Engineer: The target is a DUF924 family protein from Thioclava: MEQIANITGFWCAQMGPERWFGEDGDLDEEMRRRFARLWRKARVGTLDGWLESAQGAWALIILLDQMPRHMFRAAPEAWAAEAQALDMAHVATARGYDLQVAGPLRQFFYFPYIHAEDPVAQAHGVALFRDRMPEGSVLDARLRQAVIARFGRFPWRNEIIGRRSTEEEARFLWNGGHALLRQGEEMSITLPAATISREDQF

The starting binder is a nanobody: EVQLVESGGGLVQAGGSLGLSCSASGLTFSEYFMGWYRQAPGKQREFVARINNIGYLSYADTVKGRFTISRDNAKNTVYLQMNSLKPEDTAVYYCSSFTTKLNYYWGQGTLVTVSS

Here is the predicted structure of the unmutated complex.
Amino acid sequence: MEQIANITGFWCAQMGPERWFGEDGDLDEEMRRRFARLWRKARVGTLDGWLESAQGAWALIILLDQMPRHMFRAAPEAWAAEAQALDMAHVATARGYDLQVAGPLRQFFYFPYIHAEDPVAQAHGVALFRDRMPEGSVLDARLRQAVIARFGRFPWRNEIIGRRSTEEEARFLWNGGHALLRQGEEMSITLPAATISREDQF
Amino acid sequence: EVQLVESGGGLVQAGGSLGLSCSASGLTFSEYFMGWYRQAPGKQREFVARINNIGYLSYADTVKGRFTISRDNAKNTVYLQMNSLKPEDTAVYYCSSFTTKLNYYWGQGTLVTVSS
Repeated sequence: MEQIANITGFWCAQMGPERWFGEDGDLDEEMRRRFARLWRKARVGTLDGWLESAQGAWALIILLDQMPRHMFRAAPEAWAAEAQALDMAHVATARGYDLQVAGPLRQFFYFPYIHAEDPVAQAHGVALFRDRMPEGSVLDARLRQAVIARFGRFPWRNEIIGRRSTEEEARFLWNGGHALLRQGEEMSITLPAATISREDQF
Repeated sequence: EVQLVESGGGLVQAGGSLGLSCSASGLTFSEYFMGWYRQAPGKQREFVARINNIGYLSYADTVKGRFTISRDNAKNTVYLQMNSLKPEDTAVYYCSSFTTKLNYYWGQGTLVTVSS
């Protein structure tokens, strides 16, 4: 309970949307200092009891899916817990915990689906964003789905995890592929009158 | 449709104060994060302040101690009180509501000019 509140307080007070999807080396270091040991406990199932509440499940998913992307930037550990986070998200959504969390915090239950290198998980994540988040919220999910549909994986991870890129993936990366997708170059998406904000750090 | 409408911008002398407001419609206001961003000519839009739906506040370092964000859920309105204004605060101020990654709602902006 105290550690659940520590994660929630850090994520909501010190981070917020302006930092969730950005890069800040000092904040990365503070997060490692405070939460890396807790992350290692989560990896071996020690914190699975947190799944007994919406708040606990939310914090566990932040710890497994979100915090490693900051704590272990440019290292394989950034994505090492993603399969576990997806399992937790699936349990949480099946229990309706996502629906107990209002507003922008709800989307964190859905990120593990669109982070998965699996087209079935991607399709489920797109549906959750489309059906359970405000109109226009599906943009990032559809951009990631398109990458998985094209390559079966996220090519920008290849070098970091020791995975050889194909020629097509190398051309995609050389052309700044994921940055182009963040700019909304998927032509089937009509942007609303409100402008989109580009915060993709991956 | 979500609409965010800013008001309260204008010309003010350095060291002065100005209050901005943003009226929101088309969303369940109490459940959303509300914030202020600003963009000076030729510069990138930058974060100023945010108030989330569960009581957390955040400020850019450049405005901390001088600016105060607040919300009135009964009026669907977010406020930015700006004190001790400096010429560097000159910008178009945008009301915002964060929804998901890559997706914000934005107002049209209100110009604040701080003369020396």

With each chain numbered sequentially, how does it sit?

Analyst: The binder's F33 in CDR1 and F98 in CDR3 lie against the target's P17, W20 and P104. CDR2 meets the target's first helix and the following loop, while CDR3 extends toward its Q107, S137 and D140. Every structure and binding effect here is a computational judgment of a modelled interface, not a measurement.

Engineer: The first step pairs F33T with Y56F. F33 covers the target's P17, W20, P104 and L105, and Y56 in CDR2 rests on its G9, C12 and A13. What is the expected effect?

Analyst: Binding is expected to diminish, and the variant has no reliable placement. Losing a ring from that nonpolar patch could be costly, but the tyrosine hydroxyl goes too, so neither mutation can be singled out.

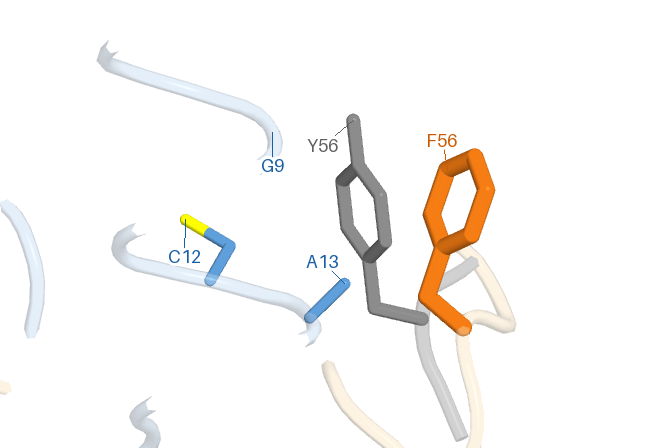
Y56F laid onto the earlier pose, with the old side chain gray, the new one orange and the target's G9, C12 and A13 blue. Throughout, dashed lines are the polar contacts of just the one model drawn; the description keeps to bonds found in a majority of the models.

Engineer: How does Y56K alone look, replacing the ring on that helix?

Analyst: Poor: predicted binding deteriorates, and the pose is uncertain. Those small target residues probably suit a flat ring better than a flexible, charged chain.

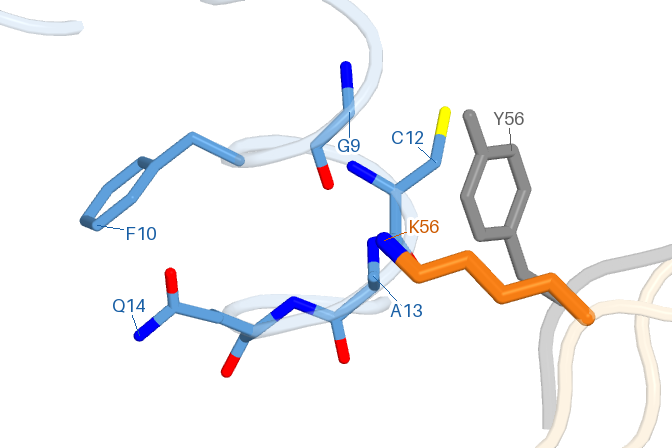
Y56K laid onto the earlier pose, near the target's G9, C12 and A13.

Engineer: Would Y56R with T100I disrupt binding? T100, in CDR3, touches the target's Q107, M133 and S137.

Analyst: Yes, disruption is predicted, again without a dependable pose. That fits a dislike of positive charge at binder position 56, though T100I may contribute.

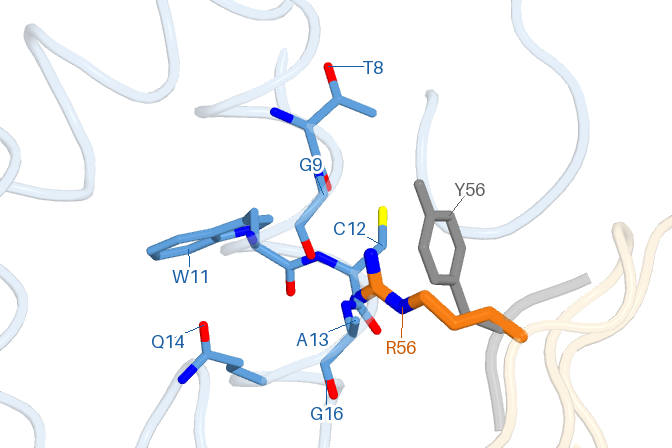
Y56R laid onto the earlier pose, beside the target's T8, G9, C12 and A13.

Engineer: Next come R50G and T100R. R50, in CDR2, lies along the target's G16 and P17 and forms a salt bridge with its E18. Does this variant keep, gain or lose binding?

Analyst: It is likely to lose binding, and its placement is unresolved. Glycine may leave a gap, or arginine may crowd the threonine's site. The starting design remains the template.

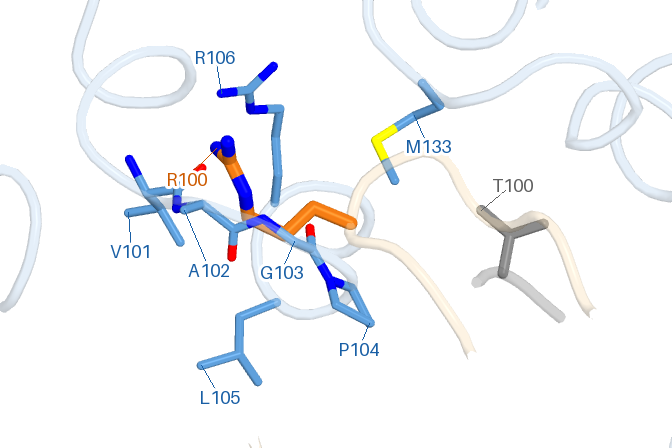
T100R laid onto the earlier pose, near the target's P104, R106 and M133.

Engineer: Are E31W and Y104T tolerated together? E31 in CDR1 touches only the target's A102, and Y104 in CDR3 leans on its E199.

Analyst: Yes, predicted affinity even improves, making this the template. The pose shifts: W31 spreads across the target's A102, G103, P104, M133 and P134, while T104 has no lasting contact. The binder's N103 gains a hydrogen bond to the target's E135 backbone, though K101 lets go of its Q107 and D140. Covering nonpolar surface plausibly helps, but this step cannot separate the mutations.

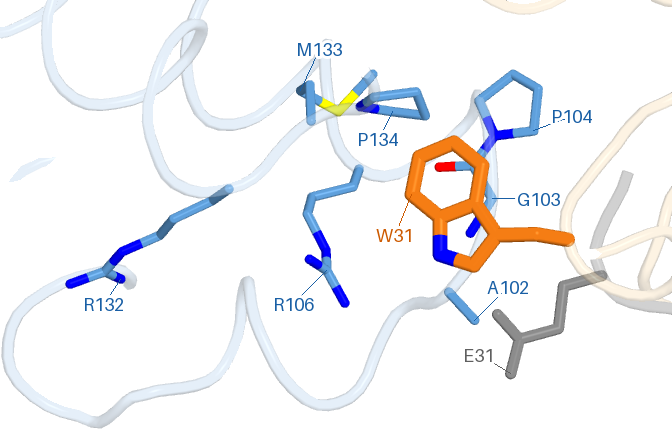
E31W among the target's A102, G103, P104, M133 and P134.

Engineer: R50 now also hydrogen-bonds to the target's C12 backbone, alongside its E18 salt bridge. Does R50K gain or lose affinity?

Analyst: It is predicted to lose a great deal, with no trustworthy pose. Positive charge alone evidently does not suffice. Lysine may fit poorly against the target's P17 while lacking arginine's spread of hydrogen-bond donors.

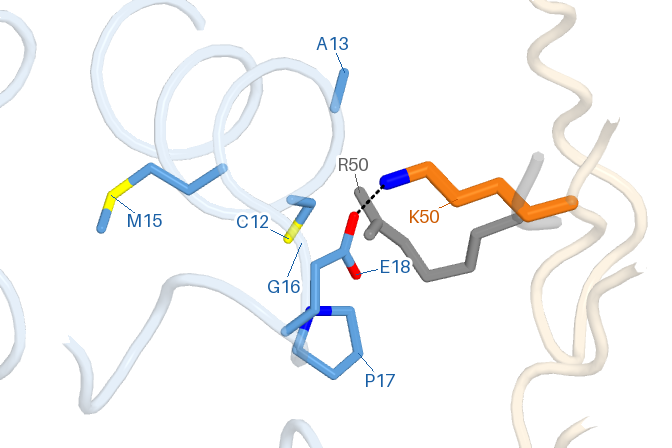
R50K near the target's C12, G16, P17 and E18.

Engineer: What should we expect from W31F, changing the ring that spans the target's A102 to P104, M133 and P134?

Analyst: A large expected drop in binding. F31 keeps the target's G103, M133 and P134 and reaches R106, but leaves A102 and P104. The binder's N103 also loses its bond to the target's E135. The smaller ring may support this pose less well.

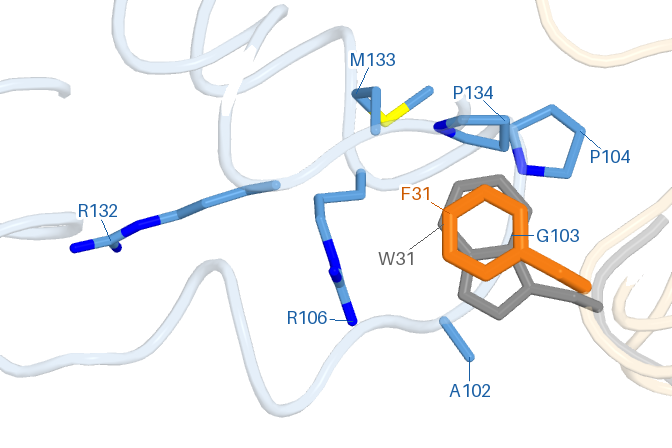
W31F beside the target's A102, G103, P104, R106, M133 and P134.

Engineer: I54 in CDR2 sits against the target's L105. How does I54L look?

Analyst: Unremarkable, with predicted binding about the same, so the template stays. Leucine only grazes the target's L105, suggesting that close packing there matters little.

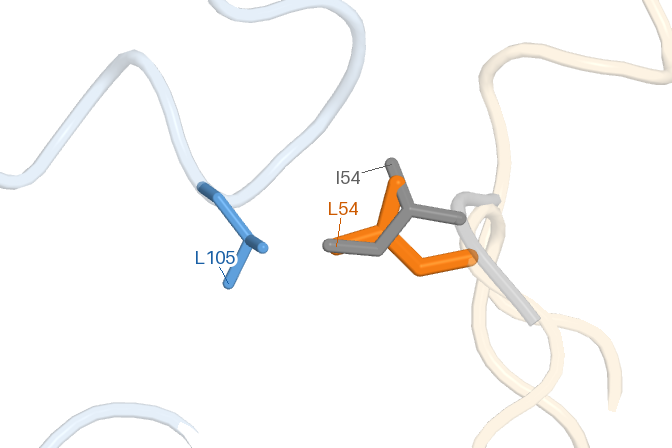
I54L next to the target's L105.

Engineer: Would T99V with T100S disrupt binding? In CDR3, T99's backbone hydrogen-bonds to the target's Q107, and T100 touches its Q107 and S137.

Analyst: No, the pair is predicted to enhance binding and becomes the template. V99 meets the target's P134, and S100 hydrogen-bonds to its S137. The binder's K101 regains its backbone bond to the target's Q107 and forms a salt bridge with D140. Together the mutations may seat the loop better.

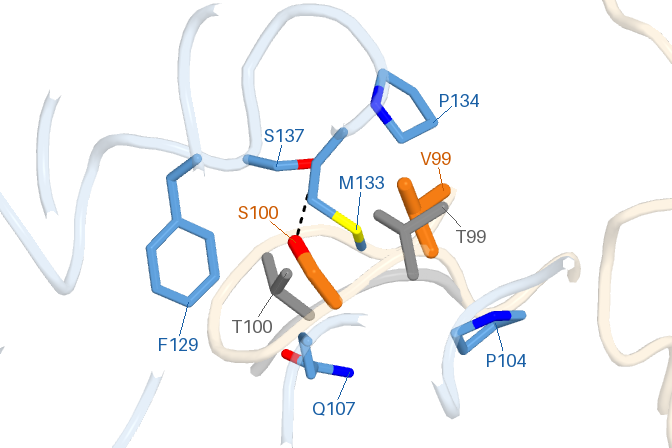
T99V and T100S near the target's Q107, P134 and S137.

Engineer: On this template, W31 covers the same patch. Does W31F keep, gain or lose binding here?

Analyst: It is likely to lose heavily again. F31 retains most of the patch except the target's P104, but hydrogen bonds elsewhere rearrange: the binder's R50, S100 and K101 lose theirs to the target's C12, S137 and Q107, while Y37 and V99 gain others. Both phenylalanine variants miss that proline, hinting that tryptophan's breadth matters.

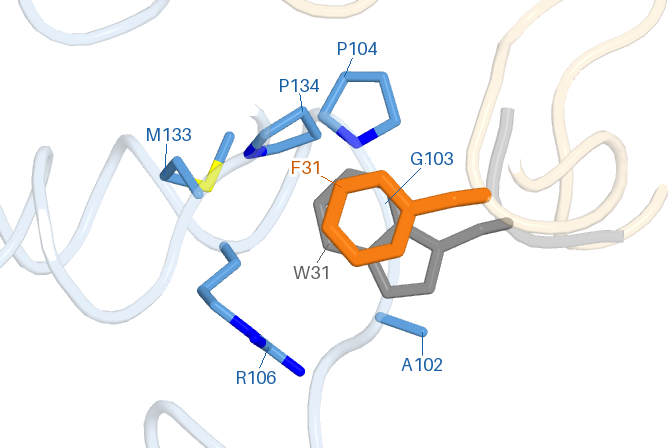
W31F with the target's A102, G103, P104, R106, M133 and P134.

Engineer: Is Y32W with N53Y tolerated? Y32 in CDR1 touches the target's P134, and N53 in CDR2 hydrogen-bonds to its A102 backbone.

Analyst: No, predicted affinity falls sharply. The pose moves, W32 lands on the target's P104, and Y53 finds no stable partner. The binder's W31 loses the target's G103, P104 and M133, so the added bulk may displace it.

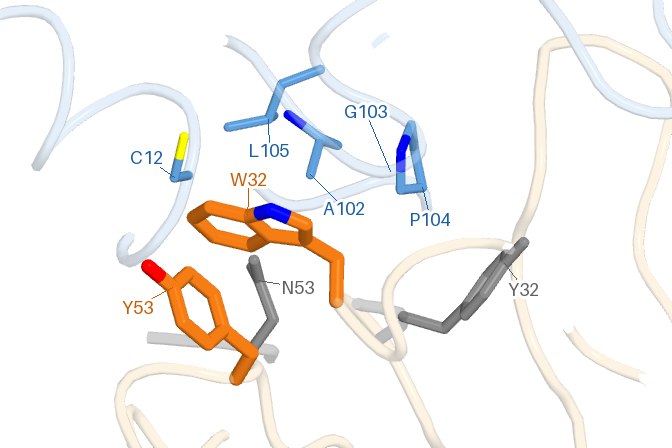
Y32W and N53Y near the target's A102, G103 and P104, with the old binder laid onto the new pose.

Engineer: S100 bonds to the target's S137. K101 lies against its F21 and F111, bonds to Q107 and pairs with D140, though near the like-charged R144. Does S100T with K101G gain or lose affinity?

Analyst: A large loss is predicted, with no credible placement. Threonine was accommodated in earlier templates, so I suspect glycine, which removes lysine's packing and charge, but this step doesn't isolate it.

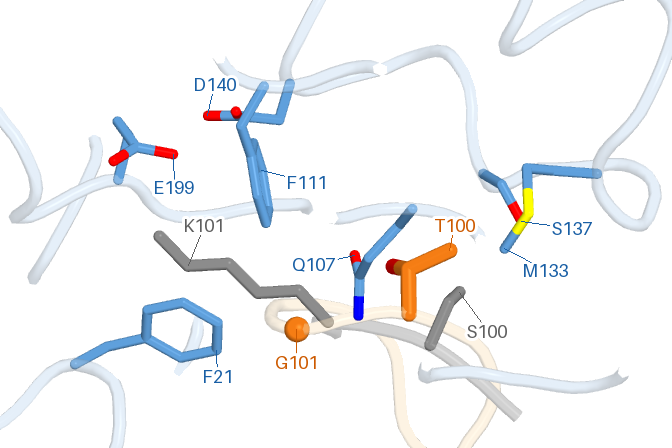
K101G and S100T near the target's F21, Q107, F111, S137 and D140.

Engineer: What is the expected effect of L57I, where CDR2 only brushes the target's A13?

Analyst: Essentially none is expected, and the template stays. Isoleucine makes equally slight contact, as fits a peripheral position.

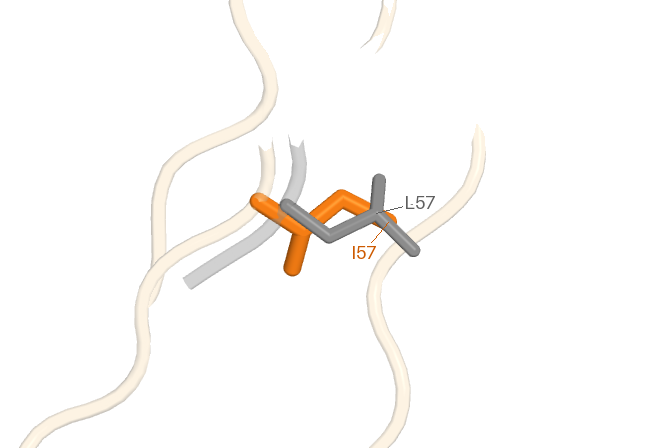
L57I, with no target residue close enough to be drawn.

Engineer: How does W31E with S100V look? They replace the ring over the target's P104 and the hydroxyl bonded to its S137.

Analyst: Very poor: predicted binding deteriorates greatly. E31 reaches only the target's A102. V100 touches its Q107 and S137 but has no hydroxyl to offer, and the binder's N103 loses hold of the target's E135, G136 and S137.

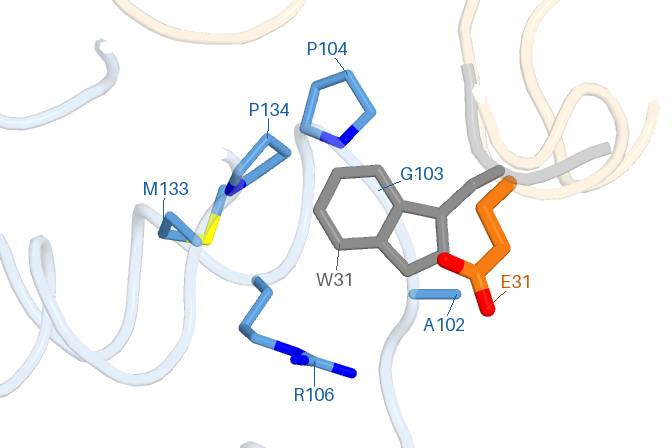
W31E facing the target's A102, G103, P104, M133 and P134.

Engineer: Would W31E alone, removing that same ring, disrupt binding?

Analyst: Yes, disruption is predicted, though less severe. Glutamate again touches only the target's A102, leaving the nonpolar patch uncovered. This isolates a benefit from tryptophan and suggests S100V added to the previous loss. The contacts don't explain why phenylalanine fares worse than glutamate.

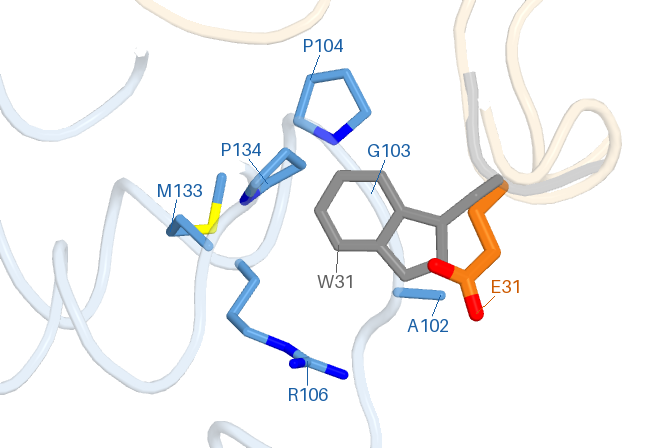
W31E alone, near the target's A102, P104 and P134.

Engineer: R50I replaces the arginine that touches the target's G16 and P17, bonds to its C12 backbone and pairs with E18. Does it keep, gain or lose binding?

Analyst: It is likely to gain binding, and it becomes the template. I50 simply rests on the target's P17, so the salt bridge is dispensable. A compact hydrophobic group may cover proline without the cost of burying a charge, which neither lysine nor glycine can do.

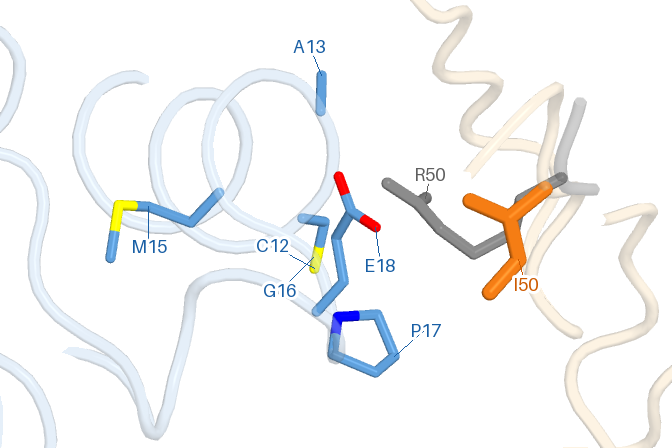
R50I beside the target's C12, G16, P17 and E18.

Engineer: Are N52D and Y56H tolerated in CDR2? N52 skims the target's C12, and Y56 now covers its T8, G9 and C12.

Analyst: No, affinity is predicted to fall. D52 remains marginal, and H56 sits over the target's C12 and A13. The binder's I54 leaves the target's L105, and S58 loses a bond to its A13 backbone. The smaller ring or the new charge may unsettle CDR2.

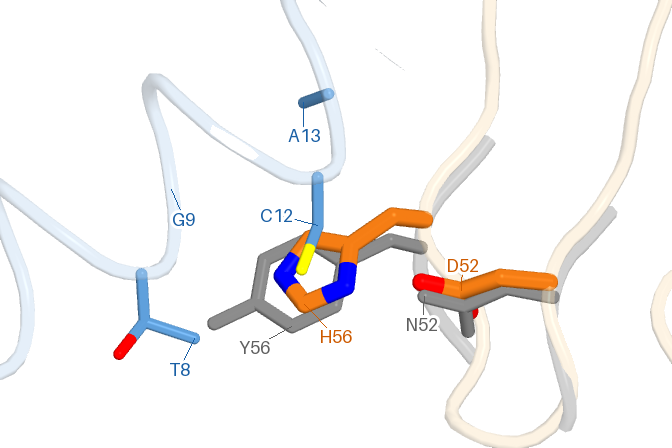
Y56H and N52D near the target's T8, G9, C12 and A13.

Engineer: F98 nestles among the target's P17, W20, F21 and P104. Does F98Y gain or lose affinity?

Analyst: It gains predicted affinity and is carried forward. Y98 gives up the target's F21 but keeps the rest and hydrogen-bonds to Q107. The hydroxyl probably adds a polar anchor while the ring preserves most of the packing.

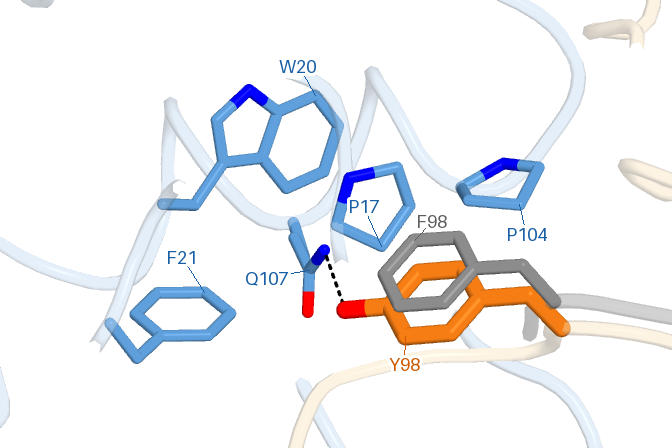
F98Y among the target's P17, W20, F21, P104 and Q107.

Engineer: Which design is best overall?

Analyst: That last template, carrying E31W, R50I, F98Y, T99V, T100S and Y104T. Its interface is modelled confidently, and its predicted binding is far better than the start's.

Its sequence is: EVQLVESGGGLVQAGGSLGLSCSASGLTFSWYFMGWYRQAPGKQREFVAIINNIGYLSYADTVKGRFTISRDNAKNTVYLQMNSLKPEDTAVYYCSSYVSKLNTYWGQGTLVTVSS

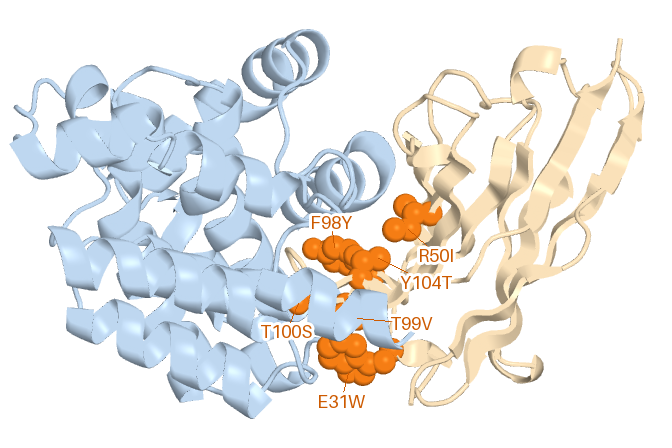
The final complex, with the target pale blue, the binder pale orange and side chains that differ from the start as orange spheres.

Engineer: What does this target want from a binder?

Analyst: The predictions favor nonpolar cover over its prolines, edged with hydrogen bonds. On the binder, that means tryptophan at 31 near the target's A102 and P134, isoleucine at 50 on its P17, and tyrosine at 98 spanning its W20 and P104 while bonding to Q107. In CDR3 they favor V99 with S100, which bonds to the target's S137, and K101 paired with its D140. The binder's F33 and Y56 seem worth keeping, though the evidence for F33, like that for K101, comes only from a paired mutation.

Binder positions 54 and 57 accept similar hydrophobic residues. The predictions disfavor phenylalanine or glutamate at 31, lysine at 50, positive charge at 56, added bulk at 32 and 53 together, and probably valine at 100.